Scientist: The target is a glutathione peroxidase from Alphaproteobacteria: MAAERVHGLEFPGIDGEALDLDRFEGQPLLLANTASRCGFTQQYAALQDLWQRYRDQGLVVIGMPSGDFNQELADAEAIRSFCEVNFGIDFPMTDKLATRGPDRHPFFAAVEAQLGAAALPRWNFHKYLVDRDGNLVAAWPSQVRPDSAEIRRAIQSVL

The starting design is a 65-residue minibinder: QSFIELLMEEGKAYVKFLKENGEPLDEEAMEYMFEIAKAFLGESDEATLKEGREKLKKYFKEAAQ

Here is the predicted structure of the unmutated complex.
């Protein structure tokens, strides 16, 4: 079975236009499932810091909002405004995605196929690293800070 | 809000989620939530961390009954 390349996946963008990841072909990606009303939204600030630090070296940070853990706002504009106003977020964001069940976005099927079921989101702010060839190479659960030495070393290894 | 208040607020949301989805309210789930809170709520006082863990553990046990 051939692994799905993440850069070949299509996402709905938070602004209403498709967020096709093939425009980032050849760039490593750091993706996170997010929620605006989660108690741990300081992770947005850490994700933005990684984006600012590594964007000139090719990294793309991508936020994937989801209501699956009952902590997200109802609509995309409210989500976008919350992130921009409170954390100055300017990395790409998808529209709300299902992370669980038969209607989950294909990205999460790729996570399970390539990294195993233990890598699937168990709460808000799981992080996923994709190398320049589009392969999922690492995942981290909610308690691992985006700006941790572990994640920074992994990012550097795929730059 | 204090570390313990924020921990319990998020812990209750997690318990509600687990119950609604038929997932176990076990020590692993409690520890997972506690470790996220420890990482992101900025608490370094060991006595406060211990108190928070014990309160969350008690809440998980009571909710599982």

How does it sit?

Colleague: Two helices meet a mostly looped surface. Binder Y14, F17, Y32 and M33 surround target W123, while binder I36, A37, F40 and L41 gather around the target's own F40. These structures and all effects on binding are a prediction model's presumably sensible guesses, not measurements.

Scientist: I'll name mutations on the binder and their partners on the target. What about E35N, where the glutamate rests against Q143?

Colleague: It ranks about the same, so the parent sequence, our running best, stays. Asparagine only grazes target Q143, suggesting that this contact matters little.

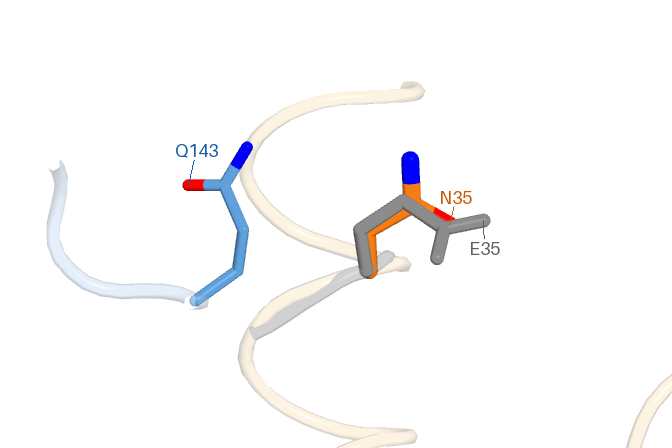
E35N beside target Q143, with the old side chain gray, the new one orange and target residues blue. Dashes in these pictures mark polar contacts in a single prediction; the text follows the consensus of the predictions, so the two can differ.

Scientist: And Y32N? The tyrosine lies against target R122, W123 and Q143 and hydrogen-bonds to H126 and S142.

Colleague: That scores below the parent sequence. Asparagine bonds to target Q143, and binder N21 to target R100, but these probably cannot replace the ring's broad packing.

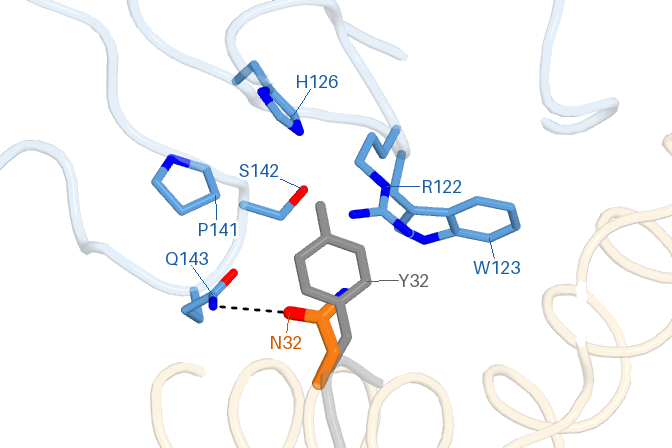
Y32N among target R122, W123, H126, S142 and Q143.

Scientist: Suppose Y32H comes with A37V and F40R. Binder A37 and F40 both touch target F40, and the phenylalanine also reaches Q43, Q143, R145 and P146.

Colleague: Computed binding goes down sharply, with no reliable placement. Arginine near target R145 may be repelled, but no mutation can be singled out.

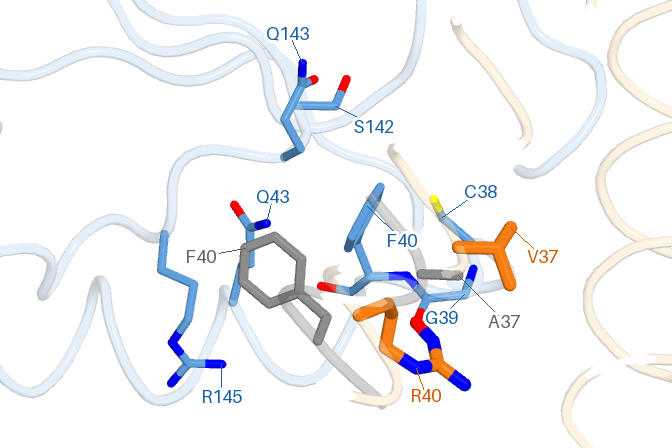
F40R and A37V near target F40, Q43 and R145.

Scientist: What does A39S do? This second-helix alanine bonds to target R145 through its backbone.

Colleague: It is predicted to boost binding and joins the parent sequence. Serine keeps that bond and adds one to target Q143's backbone, the likely benefit of its small hydroxyl. Elsewhere, binder N21 gains a bond to target R100, and binder Y32 loses one to target H126.

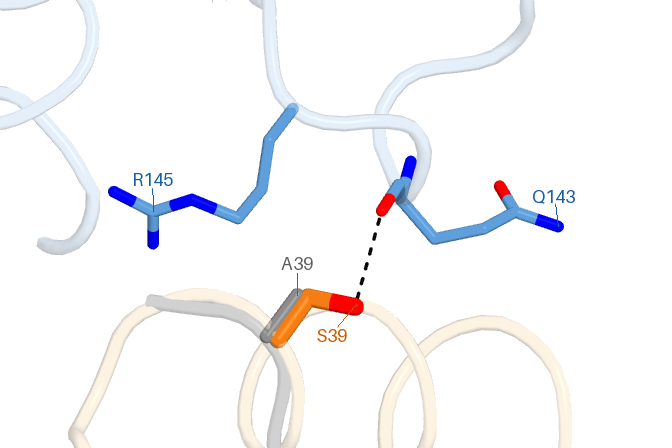
A39S beside target Q143 and R145.

Scientist: How about Y32H, I36V and F40G? The isoleucine nestles among target F40, W123, S142 and Q143.

Colleague: This trial ranks far worse, and its binding mode is uncertain. All three side chains shrink, presumably stripping away much of the second helix's packing.

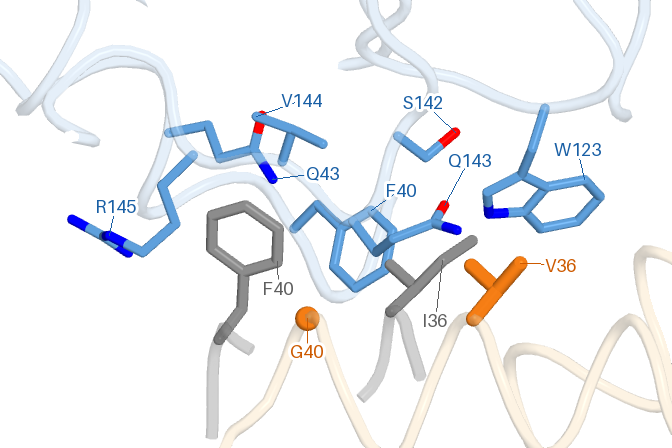
F40G and I36V near target F40, W123 and R145.

Scientist: Take E28Q, I36M and L41F. Binder E28 forms a salt bridge with target R122, and binder L41 touches target F40.

Colleague: They score far below the parent sequence. Methionine keeps isoleucine's partners, but neither Q28 nor F41 holds a lasting contact with the target. Losing both the charge pair and leucine's packing may contribute.

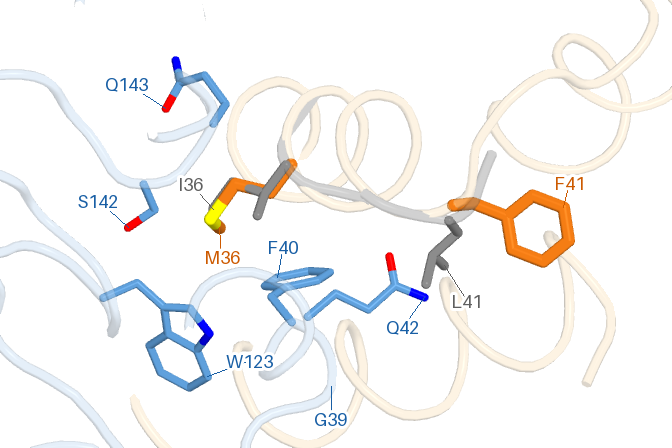
I36M and L41F near target F40, W123 and Q143.

Scientist: What of E10R, F40H and L41F? In the first helix, E10 touches target F40 and bonds to Q71, W123 and the backbone of G39.

Colleague: They are predicted to diminish binding greatly, leaving no dependable pose. Arginine cannot accept hydrogen bonds as glutamate does, which is one possible cause.

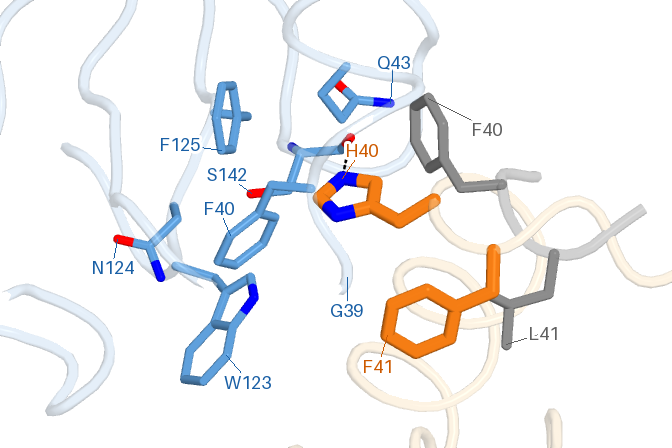
F40H and L41F near target G39, F40 and Q43.

Scientist: And Y14E, E28D and I36V? Binder Y14 leans on target W123 and bonds to R122, the partner of binder E28.

Colleague: The combination ranks much worse and cannot be placed with confidence. Removing a ring while shortening two other side chains plausibly loosens the fit around target R122 and W123.

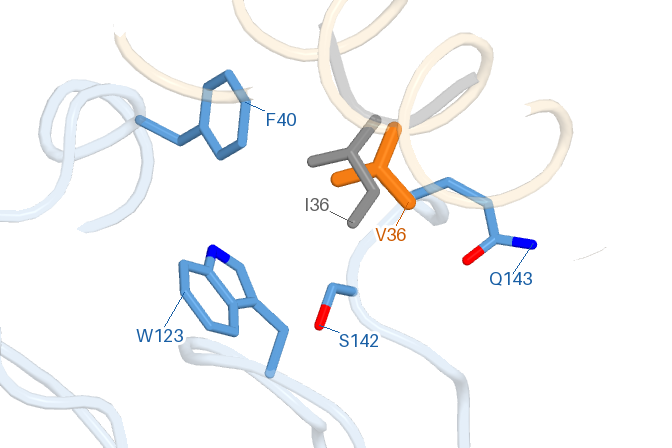
I36V, with the variant laid onto the earlier design's pose, near target F40, W123, S142 and Q143.

Scientist: Consider E10M, Y14H and E23Q. The binder's loop residue E23 pairs with target R100.

Colleague: Computed binding goes far down, and no trustworthy arrangement emerges. Removing two carboxylates probably costs polar anchors, though histidine may share the blame.

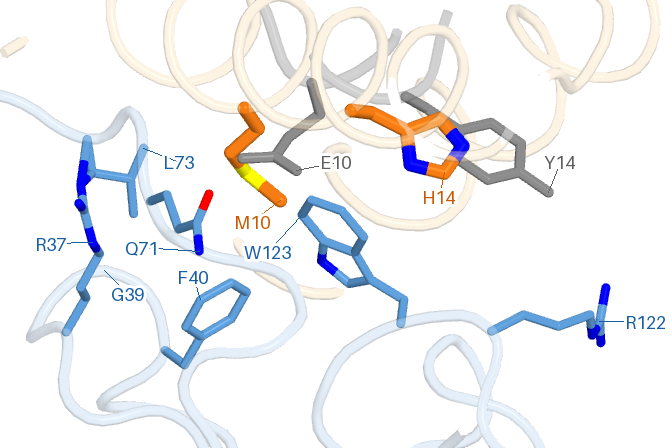
E10M and Y14H near target G39, Q71, R122 and W123.

Scientist: What about I36T alone, at that spot between target F40 and W123?

Colleague: It ranks worse. Threonine still meets target F40, S142 and Q143 but loses W123. A smaller, polar side chain seems less suited to these aromatic neighbours.

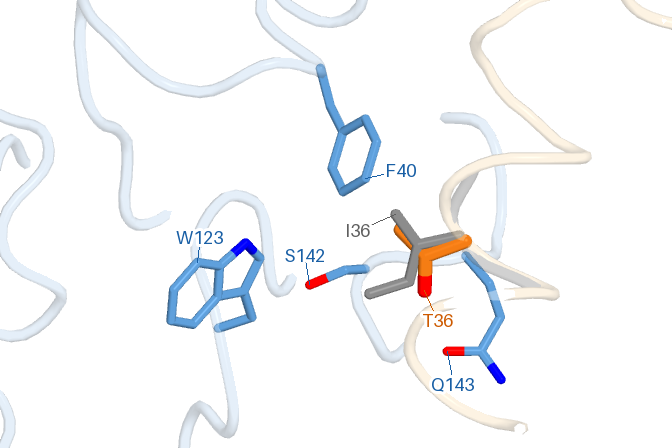
I36T among target F40, W123, S142 and Q143.

Scientist: How do F17Y, M33F and F40Y fare? Binder F17 contacts target F69, R100 and W123, while binder M33 spans target F40 and W123.

Colleague: They score far below the parent sequence, despite new hydrogen bonds: binder Y17 to target R100, and binder Y40 to target Q43 and the S142 and V144 backbones. Target W123 loses its contacts with binder positions 10, 13 and 33, which might offset those gains, but the cause is unclear.

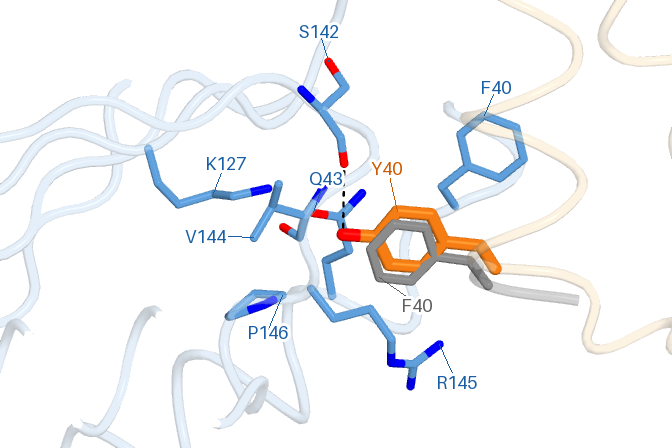
F40Y near target F40, Q43, S142, V144 and R145.

Scientist: Try A29Q, S39A and L41I. Binder A29 grazes target R122, the serine bonds to Q143 and R145, and the leucine meets target F40.

Colleague: Computed binding goes down. Glutamine bonds to target R122, but binder E28 loses its salt bridge there. Alanine merely rests on target Q143, and isoleucine makes no stable contact. Undoing the helpful serine mutation probably contributes.

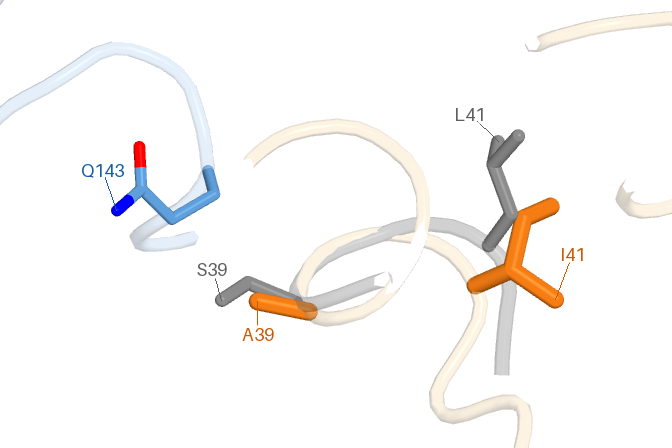
S39A and L41I with target Q143, the old binder laid onto the new pose.

Scientist: What about K16T, A37Y and F40W? The lysine has no regular partner, while the other two lie against target F40.

Colleague: This trial ranks better, and all three enter the parent sequence. Both new rings contact target F40. Tyrosine also bonds to target W123, which binder E10 releases, and tryptophan meets target Q43 and R145, bonding to the latter through its backbone. Threonine just brushes target N70. Larger aromatics may cover this patch more fully, though neither is tested alone.

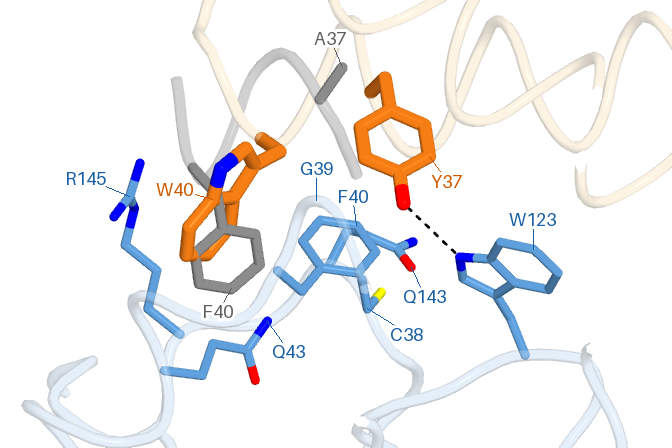
F40W and A37Y near target F40, Q43, W123 and R145.

Scientist: And A13S, F17Y and S44V? The alanine touches target Q71, the phenylalanine now meets D68, F69 and R100, and the loop serine has no consistent contact.

Colleague: Together they score above the parent sequence and are carried forward. Binder S13 still touches target Q71, and valine finds no partner. Tyrosine adds a hydrogen bond to target R100, while binder W40 gains target Q143. The bond may help, but F17Y also appears in an earlier losing combination, so credit is uncertain.

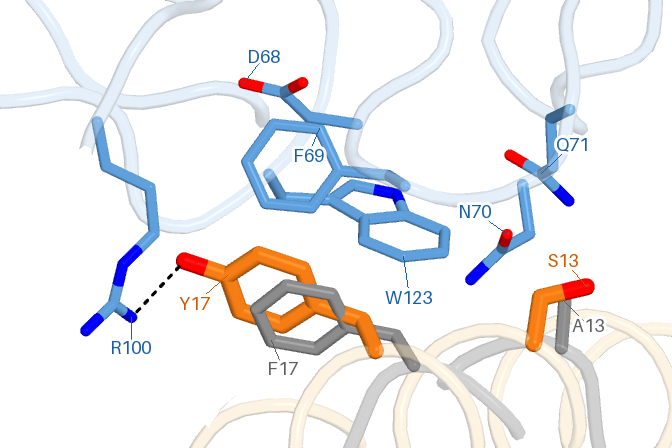
F17Y and A13S near target F69, Q71 and R100.

Scientist: What happens with Y14W, E23Q and Y32A? Both tyrosines contact target R122 and W123, and the glutamate pairs with R100.

Colleague: They are predicted to diminish binding severely, with the pose left unresolved. Losing the ring at 32 probably hurts, as with Y32N, and the other mutations may add to it.

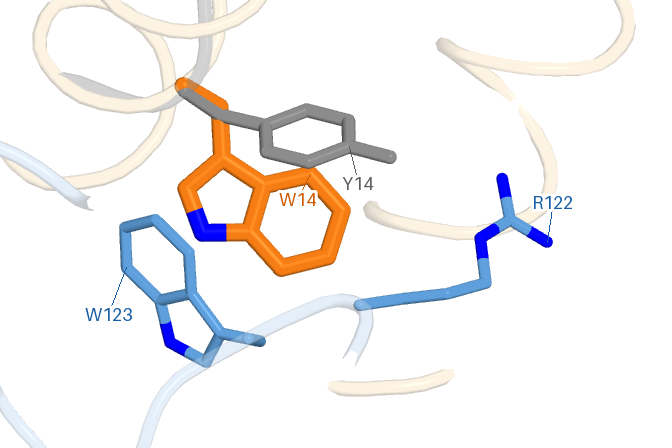
Y14W, with the variant laid onto the earlier design's pose, beside target R122 and W123.

Scientist: How about E10Y, Y17F and E20Y? The old residues bond to the target at G39 and Q71, at R100, and at N70, respectively.

Colleague: That ranks far worse, without a credible placement. Disturbing three hydrogen-bonding positions could unseat the first helix.

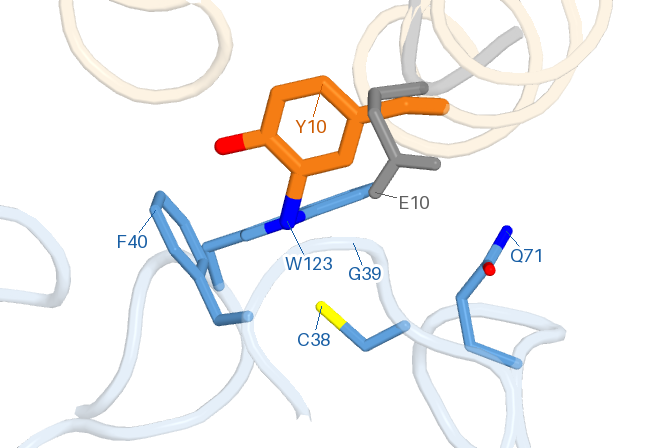
E10Y near target G39, F40, Q71 and W123.

Scientist: And L6S? This first-helix leucine only skims target G39.

Colleague: Computed binding goes down steeply. Serine has no persistent target contact, but so small a loss doesn't explain the result. Perhaps leucine supports the binder's own fold.

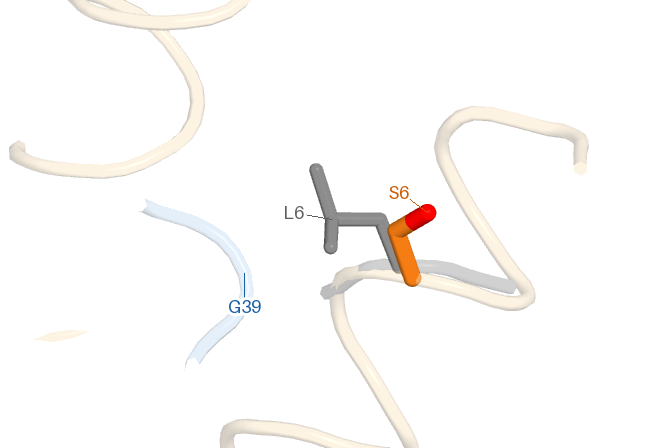
L6S beside target G39.

Scientist: Which design comes out best?

Colleague: The one carrying A13S, K16T, F17Y, A37Y, A39S, F40W and S44V. It ranks far better than the start, with a confidently predicted interface: QSFIELLMEEGKSYVTYLKENGEPLDEEAMEYMFEIYKSWLGEVDEATLKEGREKLKKYFKEAAQ

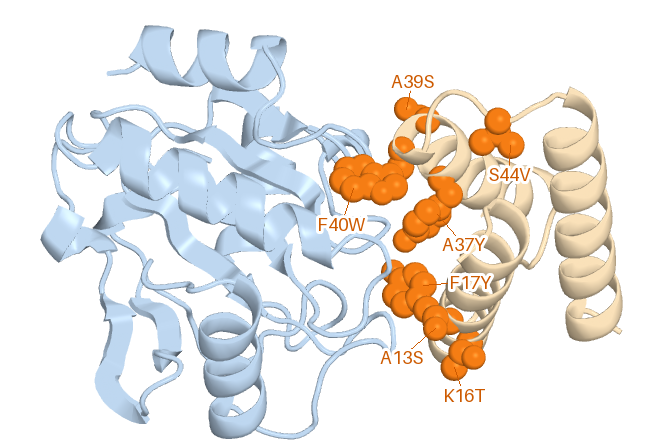
The final complex, with the target pale blue, the binder pale orange and side chains that differ from the start as orange spheres.

Scientist: So what does this target want from a binder?

Colleague: The predictions favor broad aromatic and nonpolar cover over target F40 and W123, supplied by binder Y14, Y32, M33, I36, Y37 and W40. Around that, they favor polar partners: binder E10 for target G39 and Q71, binder E20 for target N70, binder Y17, N21 and E23 for target R100, and binder E28 for target R122.

Single mutations give the clearest support for leucine at binder position 6, tyrosine at 32, isoleucine at 36 and serine at 39, while 35 tolerates asparagine. The other preferences rest on combinations or modelled contacts. The predictions argue against small polar residues at 6, 32 and 36, against combinations that remove the anchoring glutamates, and against trading packing for extra hydrogen bonds.